Designing a minibinder against a ComF family protein

The target is a ComF family protein from Dermacoccaceae: MPGAALQAFCDLALPRACAGCDEKRVALCERCLAELREALATPAFAALPSPCPVGFPTTWSQTPYDGAVAQLLRAFKDSGRSDLAPRLAKLLRSAVAGLAEYDESCLAALRSGRQMLVVPMPSRSTSTRARGREPTVELARLAVRGARPLVLCRALRTSAAGRDQAGLTAQERARNMHGAMRLTAIGRARVPGRFCVVVDDIVTTGSSLAEAHATLLDAGAAGVAAATVAATQRYGG

The starting binder is: MTEEEEKERERRLERTVKIYLEVEPEGVDPETLERWKKFKEELRKKDIPPSEKLREIRRFLIDNGIDDFDLVLQAL

The predicted pose of the binder on its target:
């Protein structure tokens, strides 16, 4: 599908409709822009899934997953609206600041003279990788730009368990699927002794963040916390 | 959060606002810096909660394109 004309259009960021509300012939209408500015101005909050998975790390999110922000996150992830990345990355960086305001270990790490690792959550879907995009990495890269205490570190990957499972029994596949998150080579080199902030666009159940927390602690991280653009704010059973 | 944790957070917000009133952003043009100084003088006069003062500070930074993470870190 992507041709030179389509890529040129996307590079110019001239979408046919507002990503948040479908207003014609604007990239983002004034109302959706106002919602984004308000989300950014509002203090980040502690995300708390209900039920909360064992090992869920201290997690700060900038905004509820609703309204214009939810639509913009979907457009960014599912519809290739990469023009939204800078605005969404500012929300993510603001969540990191909110985490540092709350978590003394995180603030100490930011002030230590040692850079804090910002670790994007890996894509779980092979179809996302097949489409050639890593939305969470795009956000993380922009979030650390110009913020000297923060360094992007792609420390986590999903294992290729689905393809590597061809010769495994059902029991072996179950064990391989559980704990499928792994360190990358750079993660093994850089994570020991460093404070890590795992980042993602949305926290829902929190199970992936709990897995990332355990994986990074096992690798010797000095501390692990998380920040997301949005949280679903789901409570109850 | 417990009542004690909420009170501690409020004290931190108040301290954060006070530090913002003492610092200046780097890398901004002189007109934006003058607007920042004037904004801070007006904010000092307002009798509103620290959380609302912080919201106004964040809105000013956003509206003026001030994306200075070191400034944020100094205020924390």
């Amino acid at each position: 599908m992507p041709g030179a004309a389509l890529q040129a259009f996307c590079d110019l960021a001239l979408p046919r409709a507002c990503a948040g509300c479908d207003e014609k012939r604007v990239a983002l209408c004034e109302r959706c822009l106002a919602e984004l500015r308000e989300a950014l101005a509002t203090p980040a909050f502690a995300a708390l899934p209900s039920p909360c998975p064992v090992g869920f790390p201290t997690t700060w999110s900038q905004t509820p997953y609703d309204g214009a922000v939810a639509q913009l996150l979907r457009a960014f992830k599912d519809s290739g609206r990469s023009d939204l990345a800078p605005r969404l990355a500012k929300l993510l960086r603001s969540a990191v600041a909110g985490l540092a305001e709350y978590d003394e270990s995180c603030l100490a790490a930011l002030r230590s003279g040692r850079q804090m690792l910002v670790v994007p959550m890996p894509s779980r879907s092979t179809s996302t990788r097949a489409r050639g995009r890593e939305p969470t990495v795009e956000l993380a890269r922009l979030a650390v730009r110009g913020a000297r205490p923060l360094v992007l570190c792609r420390a986590l990957r999903t294992s290729a368990a689905g393809r590597d499972q061809a010769g495994l029994t059902a029991q072996e596949r179950a064990r391989n699927m559980h704990g499928a998150m792994r360190l990358t080579a750079i993660g093994r080199a850089r994570v020991p002794g460093r404070f890590c902030v795992v980042v993602d666009d949305i926290v829902t159940t929190g199970s992936s963040l709990a897995e990332a927390h355990a994986t990074l602690l096992d690798a010797g991280a000095a501390g692990v916390a998380a920040a997301t653009v949005a949280a679903t704010q789901r409570y109850g059973g | 959060m417990t009542e004690e944790e909420e009170k501690e957070r409020e004290r931190r917000l108040e301290r954060t606002v006070k530090i913002y009133l003492e610092v200046e952003p780097e890398g901004v043009d002189p007109e934006t810096l003058e607007r920042w100084k004037k904004f801070k003088e007006e904010l000092r006069k307002k009798d509103i909660p620290p959380s609302e003062k912080l919201r106004e500070i964040r809105r000013f930074l956003i509206d003026n394109g001030i994306d200075d993470f070191d400034l944020v870190l100094q205020a924390l």

Every structure and outcome here reflects a computed view of the interface, not a laboratory measurement.

1. What would you expect from the swaps R12E, R55E and I62F? In the starting binder, our first incumbent, R12 grazes target E101, Y102 and E104. Binder R55 forms a salt bridge with target E38 and a hydrogen bond to T42, while I62 rests on target L40 and A41. Result: Expect weaker binding. The design finds no reliable placement. Glutamate at 55 may repel target E38, and phenylalanine may crowd its site, but the effects cannot be separated.

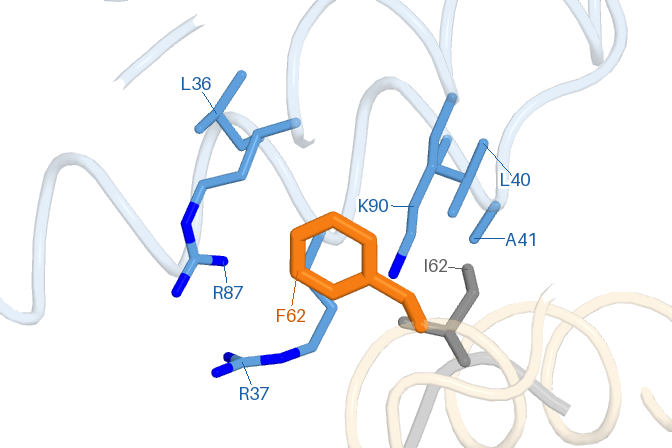
I62F is shown near target R37, L40 and A41, with the old side chain gray, the new one orange and target residues blue. The close-ups each come from a single predicted structure, whose polar contacts are dashed; only those that persist from model to model count as bonds in the text.

2. Were the binder to carry D67Q and F69E, how would it fare? Its loop residue D67 pairs with target R93, and F69, on helix 4, lies against target R93, A97, A147, P149 and L150. Result: Likely far worse than the incumbent. No dependable complex emerges. Burying a charge in a mostly nonpolar patch is probably costly, and neutral glutamine also gives up a salt bridge.

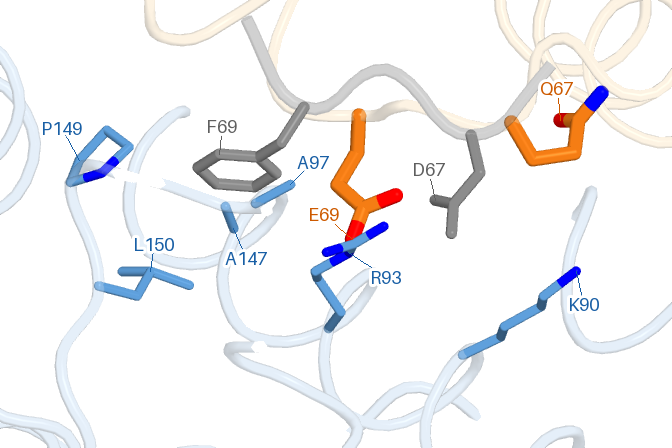
F69E and D67Q are shown with target R93, A97, A147 and L150.

3. In what direction, if any, would R9M and F69D move binding? Binder R9, on helix 1, has no lasting contact, while F69 occupies the patch around target A97 and A147. Result: Sharply downward, by prediction. The binder's position becomes uncertain. Both designs with an acid at 69 fare badly, suggesting a need for a hydrophobic residue, although neither tests that swap alone.

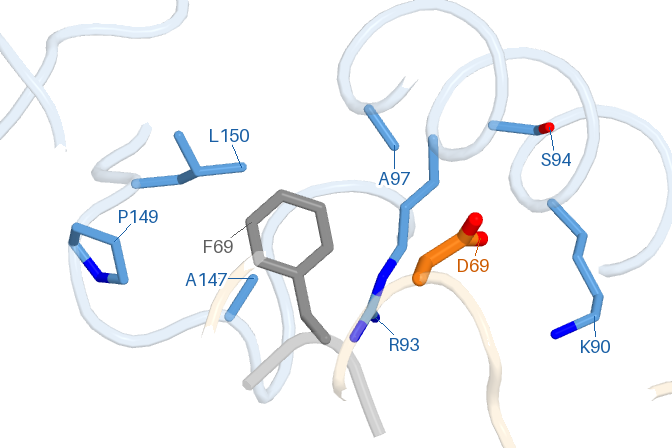
F69D is shown with target R93, A97, P149 and L150.

4. What would you expect from R12Y, L13I and I62G? On helix 1, R12 skims target E101, Y102 and E104, and L13 has no regular partner. On helix 3, I62 touches target L40 and A41. Result: Expect roughly unchanged binding, so the incumbent stays. Y12 meets target W60, G98 and Y102, and I13 reaches target P43, but G62 holds no contact and binder R58 leaves P43. Gains elsewhere include a hydrogen bond from binder D68 to target S94. The gains and losses may cancel.

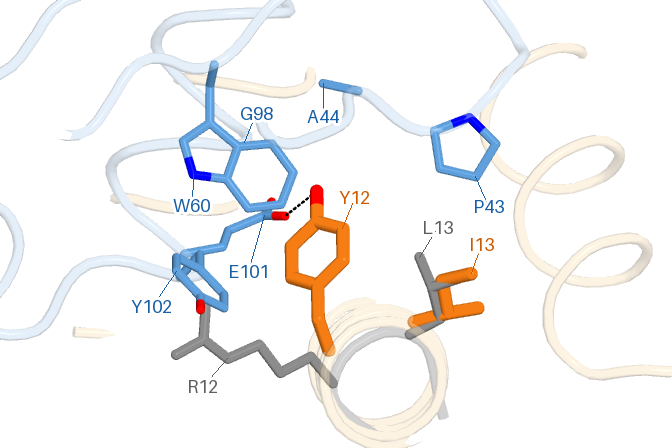
R12Y and L13I are shown with target P43, W60, G98 and Y102.

5. How would the binder fare with R9K alone, at a helix 1 position that makes no consistent contact? Result: Likely on par with the incumbent, which is kept. Lysine finds no steady partner either, and preserving the charge at an unengaged position presumably changes little.

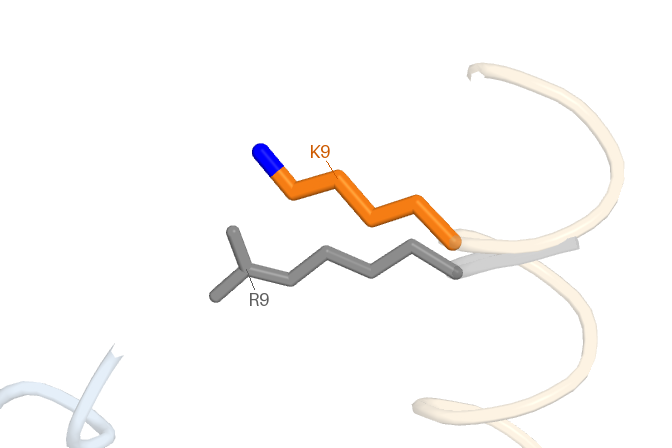
R9K is shown, with no target residue near enough to draw.

6. Which way, if at all, would R58A and L76I move binding? R58, on helix 3, leans on target A41 and P43, and the binder's last residue, L76, touches target L107. Result: Steeply downward in the prediction. The design has no well-defined bound position. Alanine probably cannot cover the surface that arginine's long chain does, though the swap at 76 may contribute.

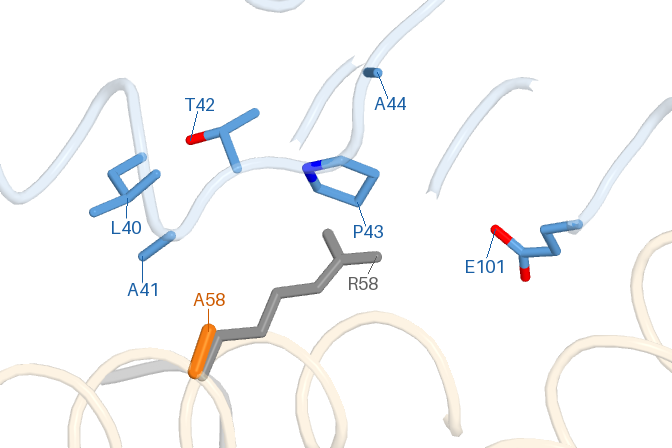
R58A is shown with target L40, A41 and P43.

7. What would you expect if R58F alone replaced the arginine lying against target A41 and P43? Result: Expect much weaker binding. No convincing arrangement appears. This single swap shows that position 58 matters, and suggests that a rigid nonpolar ring cannot stand in for arginine's flexible chain and charged, hydrogen-bonding tip.

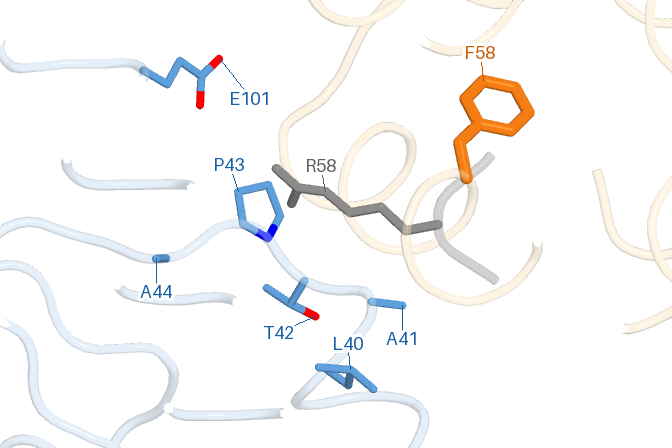
R58F is shown with target A41, P43 and E101.

8. Were the binder to carry R58S and D63G, how would it compare? Both sit on helix 3, where R58 contacts target A41 and P43, and D63 forms a salt bridge with target R37. Result: Likely far worse than the incumbent. The binder cannot be placed with confidence. Serine's short reach fits the earlier losses at 58, while glycine removes a charge pair and may loosen the helix.

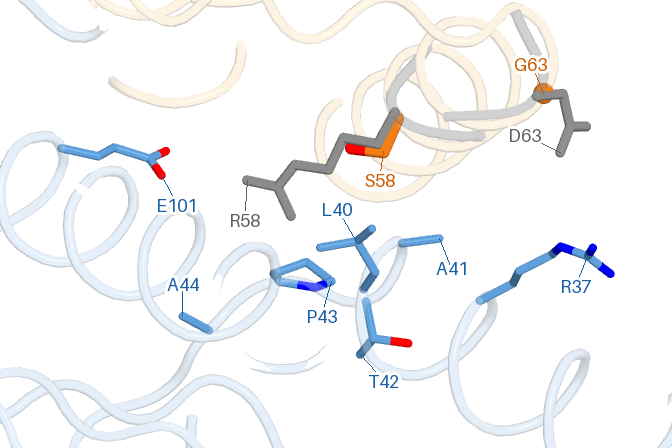
R58S and D63G are shown with target R37, A41 and P43.

9. In what direction, if any, would F69L move binding? The binder's phenylalanine sits among target R93, A97, A147, P149 and L150. Result: Strongly upward, by prediction, and this design becomes the incumbent. L69 keeps those neighbors except P149 and adds target V96. Elsewhere, binder R15 pairs with target E104, T16 meets target E101, and D68 hydrogen bonds to target S94. A smaller side chain that is still hydrophobic may seat better, letting helices 1 and 4 settle against the target.

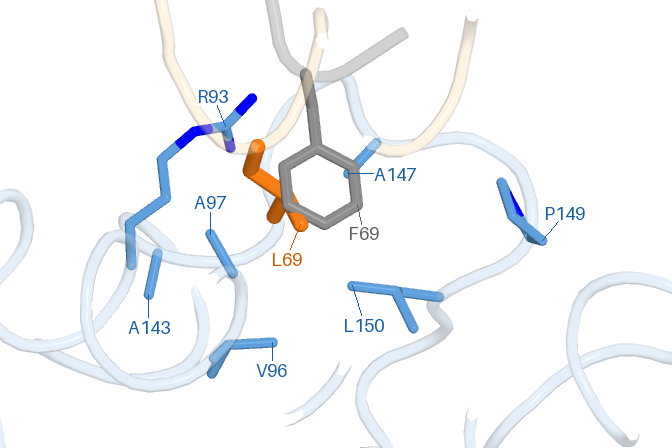
F69L is shown with target R93, V96, A97, A147 and L150.

10. What would you expect from adding L73V and L76A? In the new incumbent, L73 on helix 4 touches target L110, A147 and P149, and L76 touches target L107, L110 and R111. Result: Expect about the same binding, and neither swap is kept. V73 retains only target P149, and A76 only target L110. Losing contacts at no clear cost suggests that this end of the binder tolerates smaller nonpolar residues.

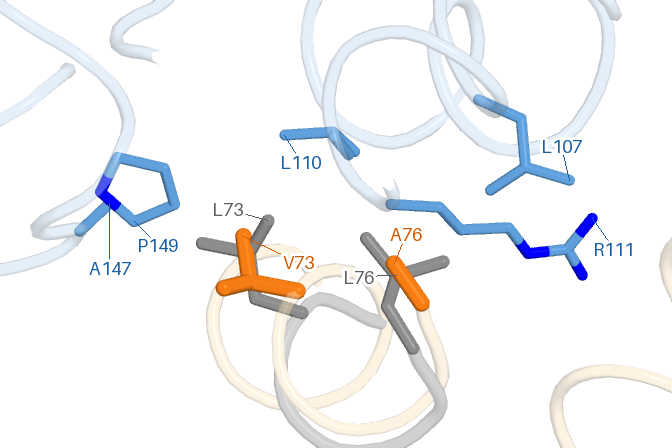
L73V and L76A are shown with target L107, L110 and P149.

11. How would a binder carrying R58W, D67I and L76T fare? Its R58 now hydrogen bonds to the backbone of target L40 and A41 and rests on A41 and P43. D67 forms salt bridges with target K90 and R93, and L76 contacts target L107, L110 and R111. Result: Likely far worse than the incumbent. The bound geometry is unresolved. Tryptophan probably cannot reproduce arginine's backbone bonds, and isoleucine cannot form salt bridges, but each swap's share is unknown.

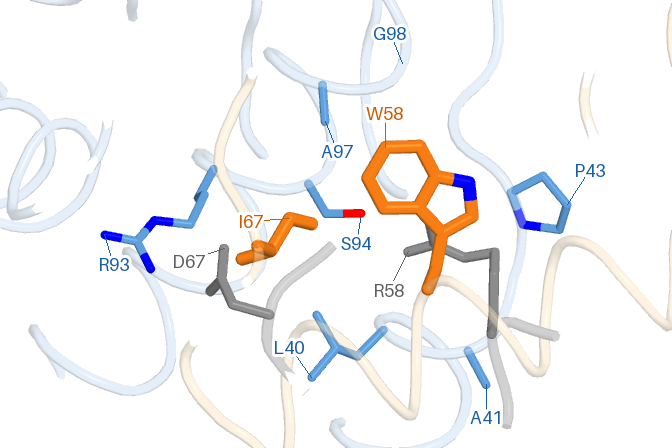
R58W and D67I are shown with target L40, A41, P43 and R93.

12. Which way, if at all, would E5W, L54M and R58Y move binding? E5, on helix 1, hydrogen bonds to target Y235. On helix 3, L54 touches target P43, and R58 grips the target backbone at L40 and A41. Result: Downward, by prediction. W5 lies against target A46 and Y235, while M54 only brushes target P43. Y58 covers target A41, T42 and P43 and hydrogen bonds to E101, but lacks the backbone bonds. That loss, with reduced packing by binder L69 and L73, may outweigh new salt bridges elsewhere.

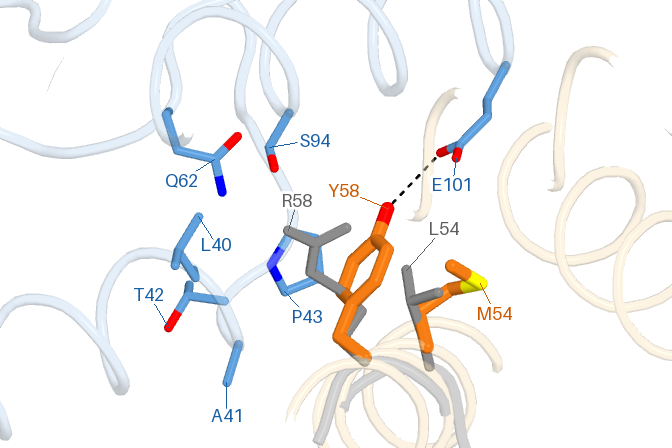
R58Y and L54M are shown with target A41, T42, P43 and E101.

13. What would you expect from R55N and D67G? Binder R55 engages target E38 and T42, and D67 pairs with target K90 and R93. Result: Expect much weaker binding. No trustworthy placement is found. Both swaps remove a charge that complements the target, so lost salt bridges are a plausible cause. Glycine may also make the loop too flexible.

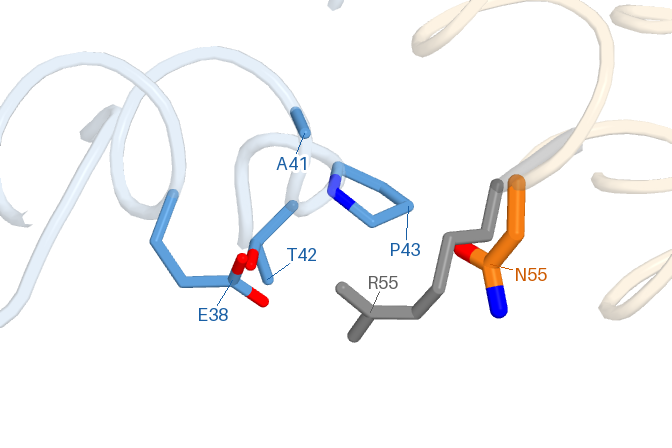
R55N is shown with target E38 and T42.

14. Were the binder to carry L54I, R59Q and D67E, how would it fare? L54 rests on target P43, R59 on helix 3 pairs with target E38, and D67 bridges target K90 and R93. Result: Likely far worse than the incumbent. I54 keeps its contact, but Q59 merely grazes target A41, and E67 pairs with K90 alone. Despite some new contacts elsewhere, binder D68 loses target S94 and R58 loses target P43. Side-chain length may matter at 67 as well as charge, though the other swaps cloud that reading.

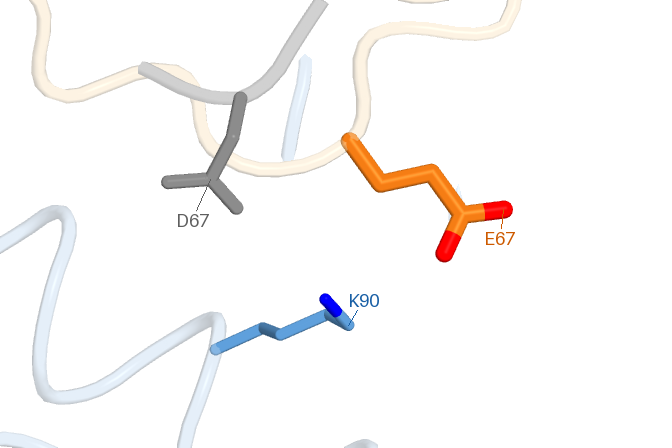
D67E is shown with target K90.

15. In what direction, if any, would Y20E, R55Q and D63N move binding? Y20, on helix 1, hydrogen bonds to target E101, R55 engages target E38 and T42, and D63 pairs with target R37. Result: Far downward in the prediction. E20 puts a negative charge beside target E101, Q55 makes only glancing contact, and N63 has no stable partner. Binder R58 trades its bond to the backbone of target L40 for a salt bridge with E101. Repulsion and lost charge pairs probably add up.

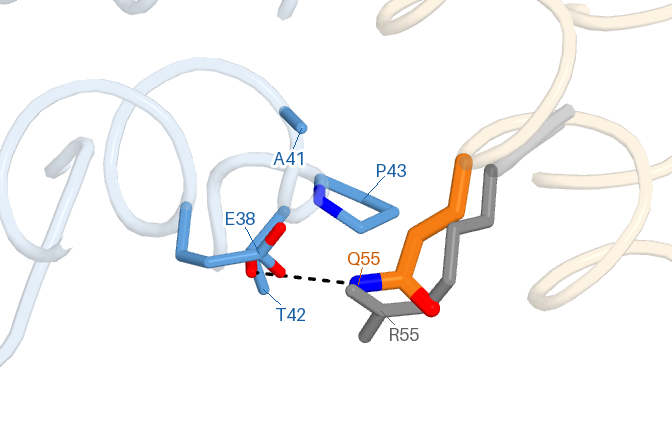
R55Q is shown with target E38, A41 and T42.

16. What would you expect from R12K? The binder's arginine lies against target Y102 and hydrogen bonds to its backbone. Result: Expect essentially unchanged binding, leaving the incumbent in place. Lysine keeps the packing without the hydrogen bond, which suggests that this bond contributes little.

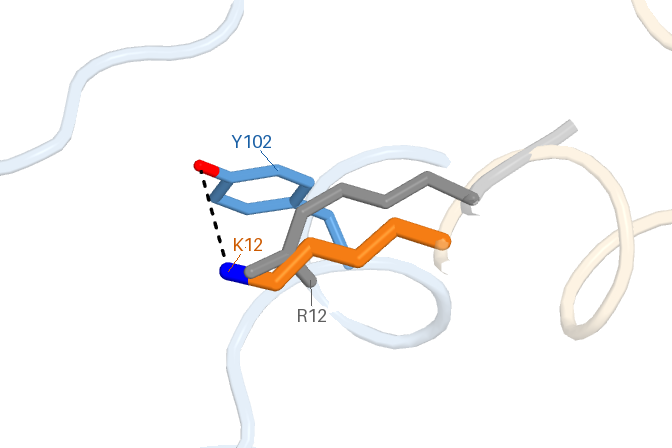
R12K is shown with target Y102.

17. How would the binder fare with T16V, I19R and R59K? T16 and I19, on helix 1, both touch target E101, and R59 forms a salt bridge with target E38. Result: Likely better than the incumbent, and all three swaps carry forward. V16 contacts target E101 and Y102. R19 reaches target L107, though near the like charge of R111. K59 gives up the salt bridge to rest on target A41, and binder L73 loses target P149. Valine's added nonpolar contact may help, but these mixed changes do not clearly explain the gain.

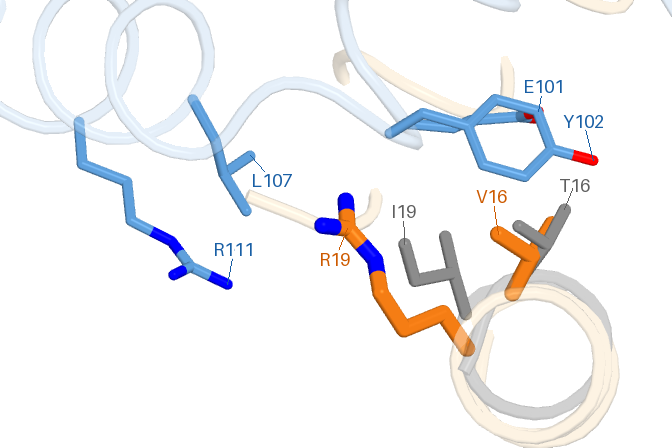
I19R and T16V are shown with target E101, Y102, L107 and R111.

18. Which way, if at all, would R12Q and L13D move binding? In the incumbent, both helix 1 residues lie against target Y102. Result: Upward, by prediction, making this the incumbent. Q12 preserves the packing, and D13 makes a hydrogen bond to target Y102. That bond may account for the gain, although the two swaps are not tested separately.

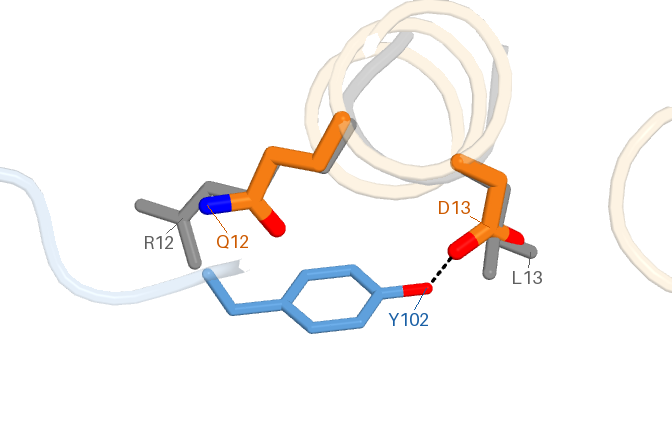
R12Q and L13D are shown with target Y102.

The best design overall is design 18, which carries R12Q, L13D, T16V, I19R, R59K and F69L and is predicted to bind far better than the start: MTEEEEKERERQDERVVKRYLEVEPEGVDPETLERWKKFKEELRKKDIPPSEKLREIRKFLIDNGIDDLDLVLQAL

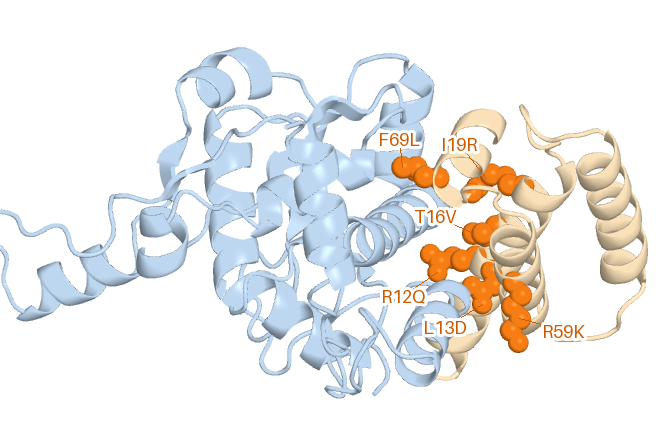
The final complex is shown with the target pale blue, the binder pale orange and side chains that differ from the start as orange spheres.

Against this target, the predictions favor leucine at binder position 69, in the patch formed by target R93, V96, A97 and A147. It does far better than phenylalanine, and designs with acids there do far worse. They also favor arginine at 58, which covers target A41 and P43 and bonds to the nearby backbone. Every design with a small or aromatic replacement loses ground.

Around these anchors, the predictions favor complementary charges: binder R55 for target E38, D63 for target R37, and D67 for target K90 and R93. Avoid neutralizing or reversing them, or lengthening D67, bearing in mind that this evidence comes from combined swaps. On helix 1, the favored combination sets Q12, D13, V16, R19 and Y20 against target E101 and Y102, mixing packing with hydrogen bonds, and an acid at 20 is probably best avoided. Binder positions 59, 73 and 76 appear more forgiving, accepting lysine, valine and alanine respectively.